# Editing a nanobody against a Sporolactobacillus DNA-packaging protein

The target is a DNA-packaging protein from Sporolactobacillus.

Target sequence: MSEPNELMTLDELKTRLGITDDSQNDKLQIDLDDAVAEACDWCHRDFYDSDGNPAMPEPIKKGITLLIKIDQSADPADAAVISESIGGMSQTFSADPTARYGRVHALWKPYRKVRFV

Starting nanobody, numbered sequentially like the target: EVQLLESGGGLVQAGDSLRLSCAASGRTSNILIMGWFRQAPGKEREFVAAIKLIFGTTYYADSVKGRFTISRDNAKNTVYLQMNSLKPEDTAIYYCAASSNRSGERFENGEADLYWGQGTQVTVSS

Computed backbone of the complex, before any changes:
């Protein structure tokens, strides 16, 4: 098992999501660790300061929270409605998974480092 | 409700390249990860590569790093596996896989409920 990251805690995530019980802690921890890793990889940053302390900016944490919230709200009814409309054309047009995550992209983009050759 | 269609397999010589494609259709709006596994004769299915669809994060098995590249075209719900410098030990049936689970680790380990394609044969002769 991966160890929990230090950049954003499970308790912090649960507070932001309004989750007060412990019934899904194992799943939430896995999803959190994965989302933190994805933010770091996409931004090309580890989000630690020069003293080695965790220093993840609020917009990154907000994006992680929103990412997980969107995943939890992914509705089979949305997929069903799209699939049952007009054929492959409607399905192809609306099947892009990134369309619902645009705000996460916008929150993280200002923190993305440019890779040098 | 997700269908995966692989293409691009074939017979090649060692050192050659191949490009595999996997097109997803059906209820694809919830798919977060797509990737490839392979199964050689007499061996267990093993992870090859994956890509997270939202931000494009990629993962590779150590045996293929530097030789294989996974990429995506989200508008077409398609992922590609560019396989360069092929070796006889790359011979296998290559399976496309997809998951609605965010965890790359669970995908890599085969622990998420995965959708699977039918597979495409890649044969690399010496």
């Amino acid at each position: 098992m991966s160890e929990p990251n230090e950049l954003m805690t499970l308790d912090e995530l649960k507070t932001r999501l309004g989750i007060t019980d412990d019934s899904q802690n194992d799943k939430l921890q896995i999803d959190l660790d994965d989302a933190v890793a994805e933010a770091c990889d996409w931004c090309h940053r580890d989000f630690y300061d020069s003293d080695g302390n965790p220093a993840m900016p609020e917009p990154i944490k907000k994006g992680i929270t929103l990412l997980i919230k969107i995943d939890q709200s992914a509705d089979p009814a949305d997929a069903a409605v799209i699939s049952e409309s007009i054929g492959g054309m409607s399905q192809t047009f609306s099947a892009d998974p990134t369309a619902r995550y645009g705000r996460v992209h916008a929150l993280w983009k200002p923190y993305r480092k440019v890779r040098f050759v | 409700e997700v269908q995966l269609l692989e293409s691009g397999g074939g017979l090649v010589q060692a050192g050659d390249s191949l490009r595999l494609s996997c097109a997803a259709s059906g209820r694809t709006s919830n798919i977060l990860i797509m990737g490839w596994f392979r199964q050689a004769p007499g061996k267990e299915r093993e992870f090859v590569a994956a890509i997270k669809l939202i931000f494009g994060t990629t993962y590779y098995a150590d045996s293929v790093k530097g030789r294989f590249t996974i990429s995506r075209d989200n508008a077409k719900n398609t992922v590609y596996l560019q396989m360069n410098s092929l070796k006889p030990e790359d011979t296998a049936i290559y399976y496309c896989a997809a998951s609605s689970n965010r965890s790359g680790e669970r995908f890599e380990n085969g622990e998420a409920d995965l959708y699977w394609g039918q597979g495409t044969q890649v044969t690399v002769s010496s």

Every structure and outcome here is a computer prediction, and no binding has been measured.

## Step 1: F55L

Is the F55L variant predicted to bind the target more strongly? No, it appears to bind far more weakly. The binder's Phe55, in CDR2, rests against the target's Glu38, Trp42, Val104, His105 and Trp108. With leucine, the nanobody has no reliable placement. Leucine is also hydrophobic, but probably cannot replace a broad, flat ring among these helical residues.

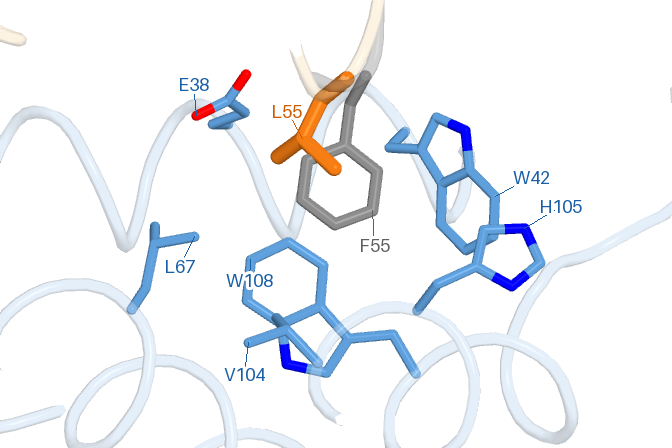
F55L laid onto the earlier pose near target Trp42, His105 and Trp108, with the old side chain gray, the new one orange and target residues blue. Here and below, any dashes link polar atoms that lie close in one sampled model; only those that persist from model to model count as bonds in the text.

## Step 2: Y59F and R106F

Do Y59F and R106F favour predicted binding or disfavour it? They disfavour it. The binder's Tyr59, in CDR2, has no lasting contact, while Arg106, in CDR3, lies against target Ile30. The variant's pose is uncertain, and the cost cannot be assigned to either edit alone.

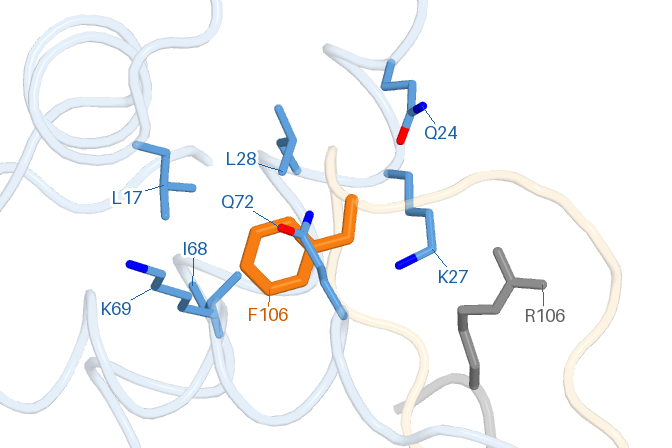
R106F laid onto the earlier pose near target Gln24, Lys27 and Leu28.

## Step 3: F55Y

How does F55Y alter the way the binder is predicted to recognise the target? Recognition worsens greatly, and no convincing pose emerges. Tyrosine keeps the ring that meets target Trp42 and Trp108 but adds a hydroxyl, which may lack room or a hydrogen-bond partner.

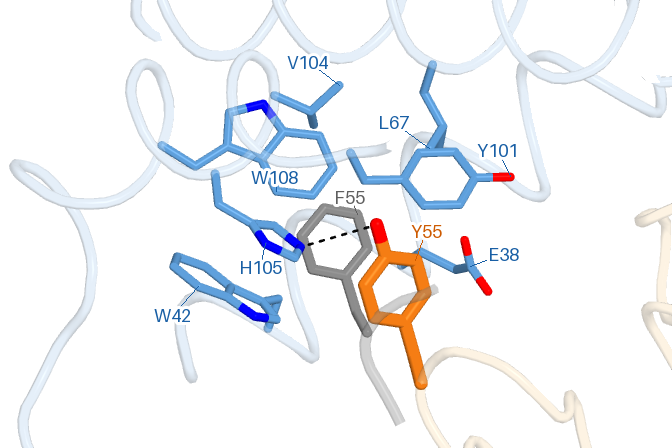
F55Y with target Glu38, Trp42, His105 and Trp108.

## Step 4: F55H

Can the F55H variant out-bind the incumbent, still the starting design, in the prediction? No, it falls far short, without a dependable pose. Histidine's ring is smaller and more polar. Together, the three substitutions suggest that this patch needs phenylalanine's shape as well as its nonpolar surface.

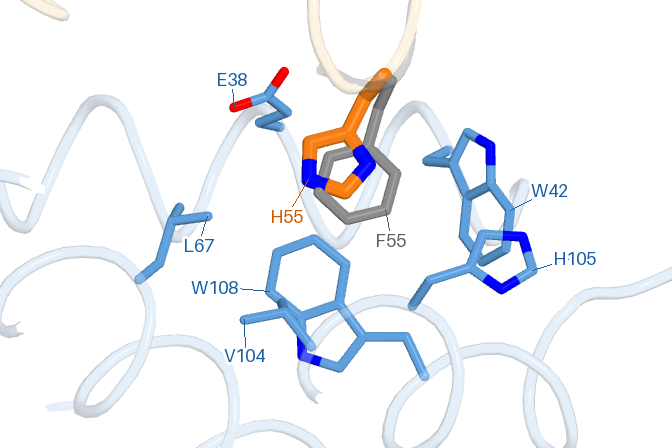
F55H laid onto the earlier pose near target Trp42, Val104 and Trp108.

## Step 5: F55H and T57Y

Is the variant with F55H and T57Y predicted to bind more strongly? No, it appears to bind far more weakly. The binder's Thr57, in CDR2, only grazes target Glu38 and Asp41, and the variant cannot be placed reliably. F55H alone is already costly, so we learn little about tyrosine at 57.

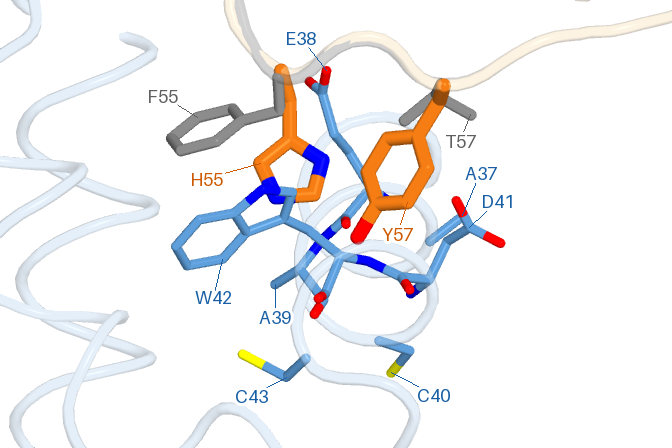
F55H and T57Y laid onto the earlier pose near target Glu38, Asp41 and Trp42.

## Step 6: T57I

Does T57I favour predicted binding or disfavour it? It favours it. Where threonine skims the surface, Ile57 settles against target Asp41 and Trp42, and the binder's Lys52 gains packing against target Glu38. The larger, nonpolar side chain plausibly extends the hydrophobic contact beside Phe55. This variant becomes the incumbent.

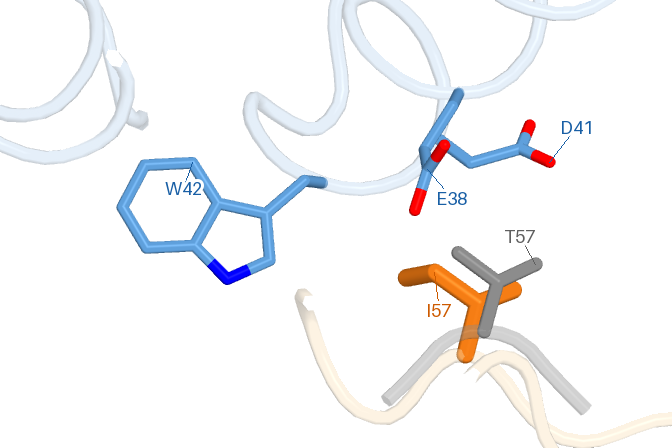
T57I with target Glu38, Asp41 and Trp42.

## Step 7: I54F

How does I54F alter predicted recognition of the target? Recognition worsens sharply. The binder's Ile54, in CDR2, sits against target Thr98 and Tyr101, whereas the phenylalanine variant finds no trustworthy pose. The space may be too tight for a rigid ring.

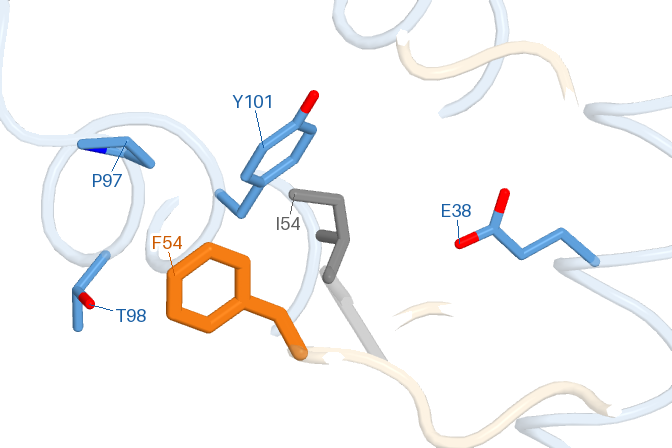
I54F with target Pro97, Thr98 and Tyr101.

## Step 8: F55L and Y59R

Can the variant with F55L and Y59R out-bind the incumbent in the prediction? No, it falls far short, and its placement is uncertain. Losing Phe55's contacts with the target's tryptophans could explain this, as in step 1. Arginine at 59, a position without a regular target contact beforehand, brings no rescue.

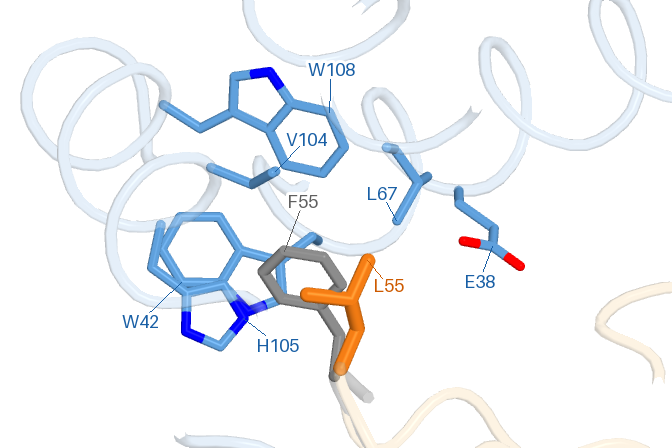
F55L laid onto the earlier pose near target Trp42, His105 and Trp108.

## Step 9: S29D

Is the S29D variant predicted to bind more strongly? No, it appears comparable. The binder's Ser29, in CDR1, hydrogen-bonds to target Arg100 through the backbone, and aspartate does the same. The added negative charge forms no salt bridge, which may explain the tie. Serine stays.

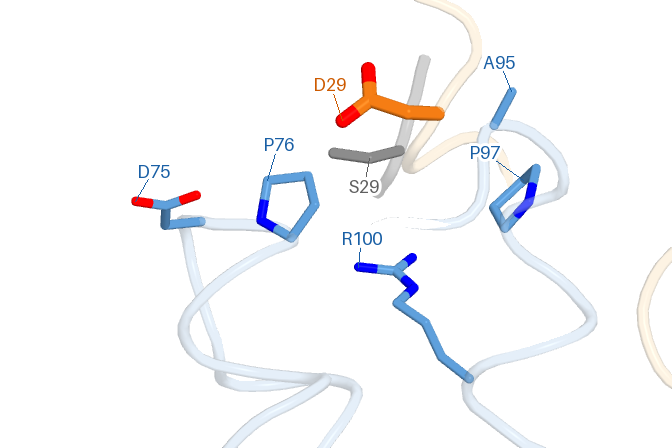
S29D with target Asp75, Pro76 and Arg100.

## Step 10: I54V and S103A

Do I54V and S103A favour predicted binding or disfavour it? They favour it. The binder's Val54 keeps isoleucine's contact with target Tyr101 but loses the one with Thr98. In CDR3, Ala103 brushes target Ile30 and Asp34 just as serine does. These contacts do not explain the gain, and neither edit can be credited alone. Both join T57I in the incumbent.

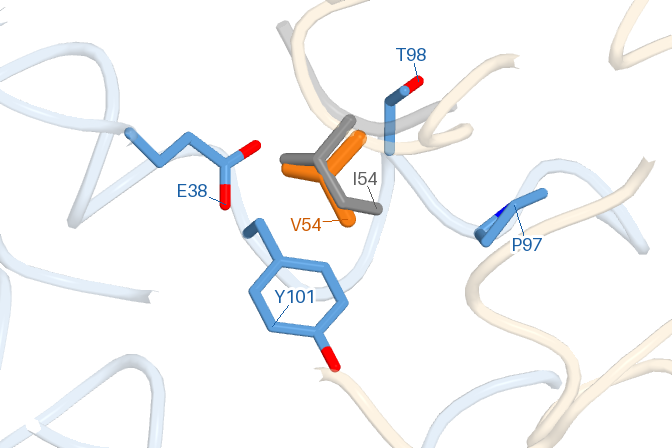
I54V with target Pro97, Thr98 and Tyr101.

## Step 11: L53M and F55Y

How do L53M and F55Y alter predicted recognition? Recognition worsens greatly, leaving no dependable pose. The binder's Leu53, in CDR2, lies against target Pro97, and methionine is a more flexible replacement. F55Y is damaging by itself, however, so methionine's own effect remains unknown.

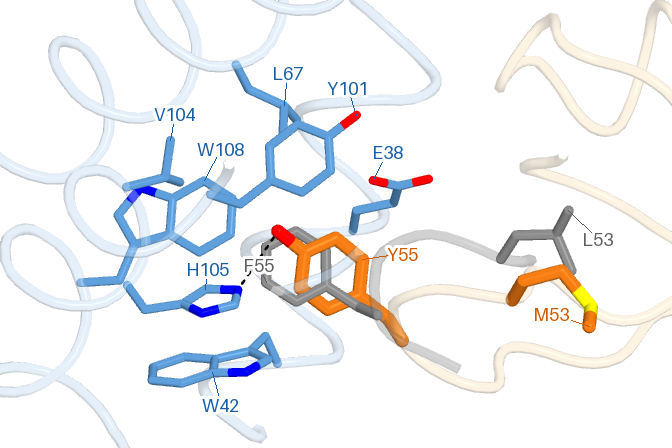
F55Y and L53M with target Trp42, Tyr101 and Trp108.

## Step 12: L53F and R102N

Can the variant with L53F and R102N out-bind the incumbent in the prediction? No, it falls far short and cannot be placed with confidence. The binder's Arg102, in CDR3, forms salt bridges with target Glu38 and Asp71 and leans on Asp34 and Leu67. Short, neutral asparagine cannot make those bridges. That is a likely cause, though a bulkier residue at 53, beside target Pro97, may contribute.

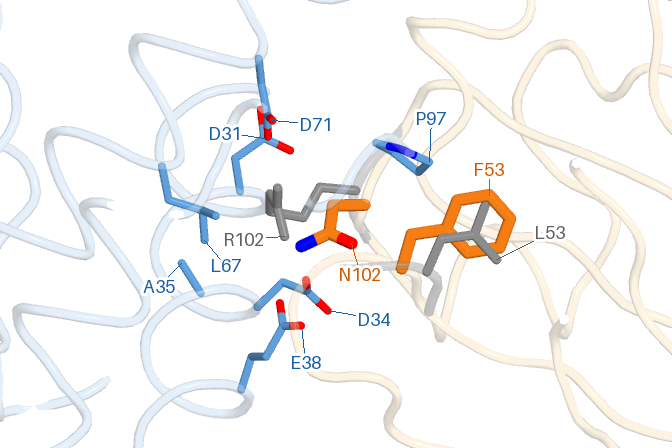
R102N and L53F laid onto the earlier pose near target Glu38, Asp71 and Pro97.

## Step 13: L32Y

Is the L32Y variant predicted to bind more strongly? No, it appears to bind far more weakly. The binder's Leu32, in CDR1, rests on target Tyr101, but tyrosine meets Asp71 instead. The salt bridge between binder Lys52 and target Glu38 also disappears, suggesting that the larger side chain disturbs the surrounding fit.

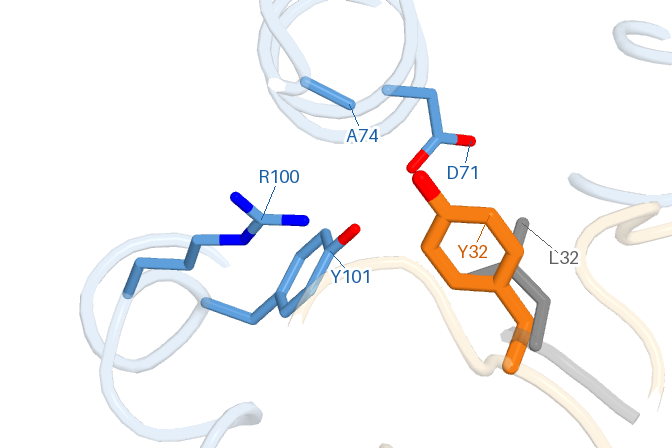
L32Y with target Asp71, Ala74 and Tyr101.

## Step 14: G104R

Does G104R favour predicted binding or disfavour it? It favours it strongly. Arg104 keeps glycine's backbone hydrogen bond to target Asp34, and the changes appear among its CDR3 neighbours. Arg102 gains a hydrogen bond to target Tyr101, Ala103 takes over from Arg102 in packing against Asp34, and Arg106 gains a salt bridge with target Asp31.

Replacing flexible glycine may steady the loop, and positive charge may suit this acidic surface, although the new side chain has no salt bridge of its own. G104R joins the incumbent.

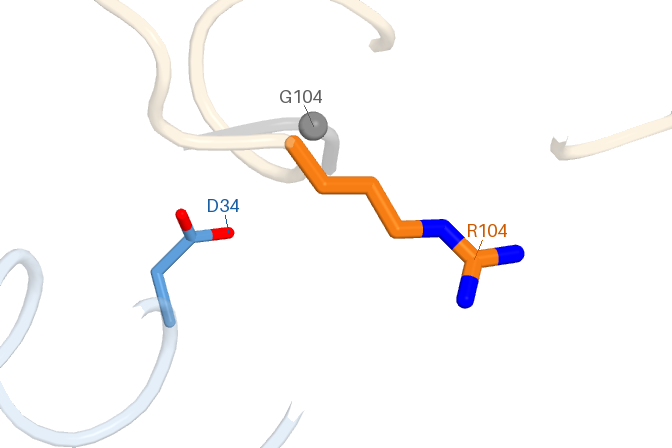
G104R with target Asp34.

## Step 15: R27V

How does R27V alter predicted recognition? Recognition is essentially unchanged. The binder's Arg27, in CDR1, only brushes target Pro76, so little seems lost when valine makes no lasting contact. Binder Arg106 also comes close to the like-charged target Lys27, without an evident net cost. The edit is not kept.

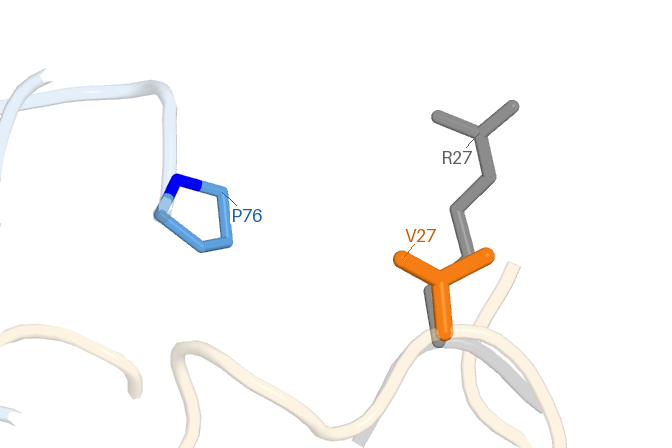
R27V with target Pro76.

## The final design

The best design is the step 14 variant, carrying I54V, T57I, S103A and G104R. It has a confidently modelled interface and is predicted to bind far better than the starting nanobody.

Final sequence: EVQLLESGGGLVQAGDSLRLSCAASGRTSNILIMGWFRQAPGKEREFVAAIKLVFGITYYADSVKGRFTISRDNAKNTVYLQMNSLKPEDTAIYYCAASSNRARERFENGEADLYWGQGTQVTVSS

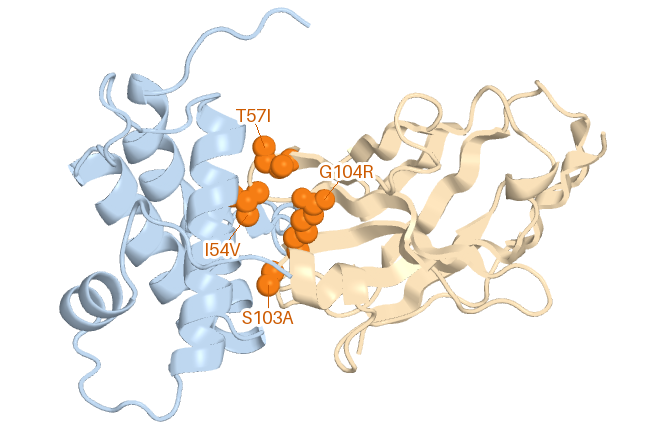
The final complex, with the target pale blue, the binder pale orange and the side chains that differ from the start as orange spheres.

## What this target wants from a binder

The predictions favour closely fitted hydrophobic side chains in CDR2. Binder position 55 needs phenylalanine against target Glu38, Trp42, Val104, His105 and Trp108, with isoleucine at 57 extending the contact to Asp41 and Trp42. Target Tyr101 is best met by aliphatic residues: leucine at 32 and valine at 54, the latter tested only alongside alanine at 103.

They also favour positive charge facing the target's acidic residues. Binder Lys52 pairs with Asp34 and Glu38, Arg102 with Glu38 and Asp71, and Arg106 with Asp31. Arginine at 104 is strongly preferred to glycine, apparently by improving its neighbours' contacts.

The predictions argue against leucine, tyrosine or histidine at 55, tyrosine at 32 and phenylalanine at 54. Replacing Arg102 or Arg106 looks risky, though each was changed only together with another residue. Positions 27 and 29 tolerate the edits tried but show no gain from them.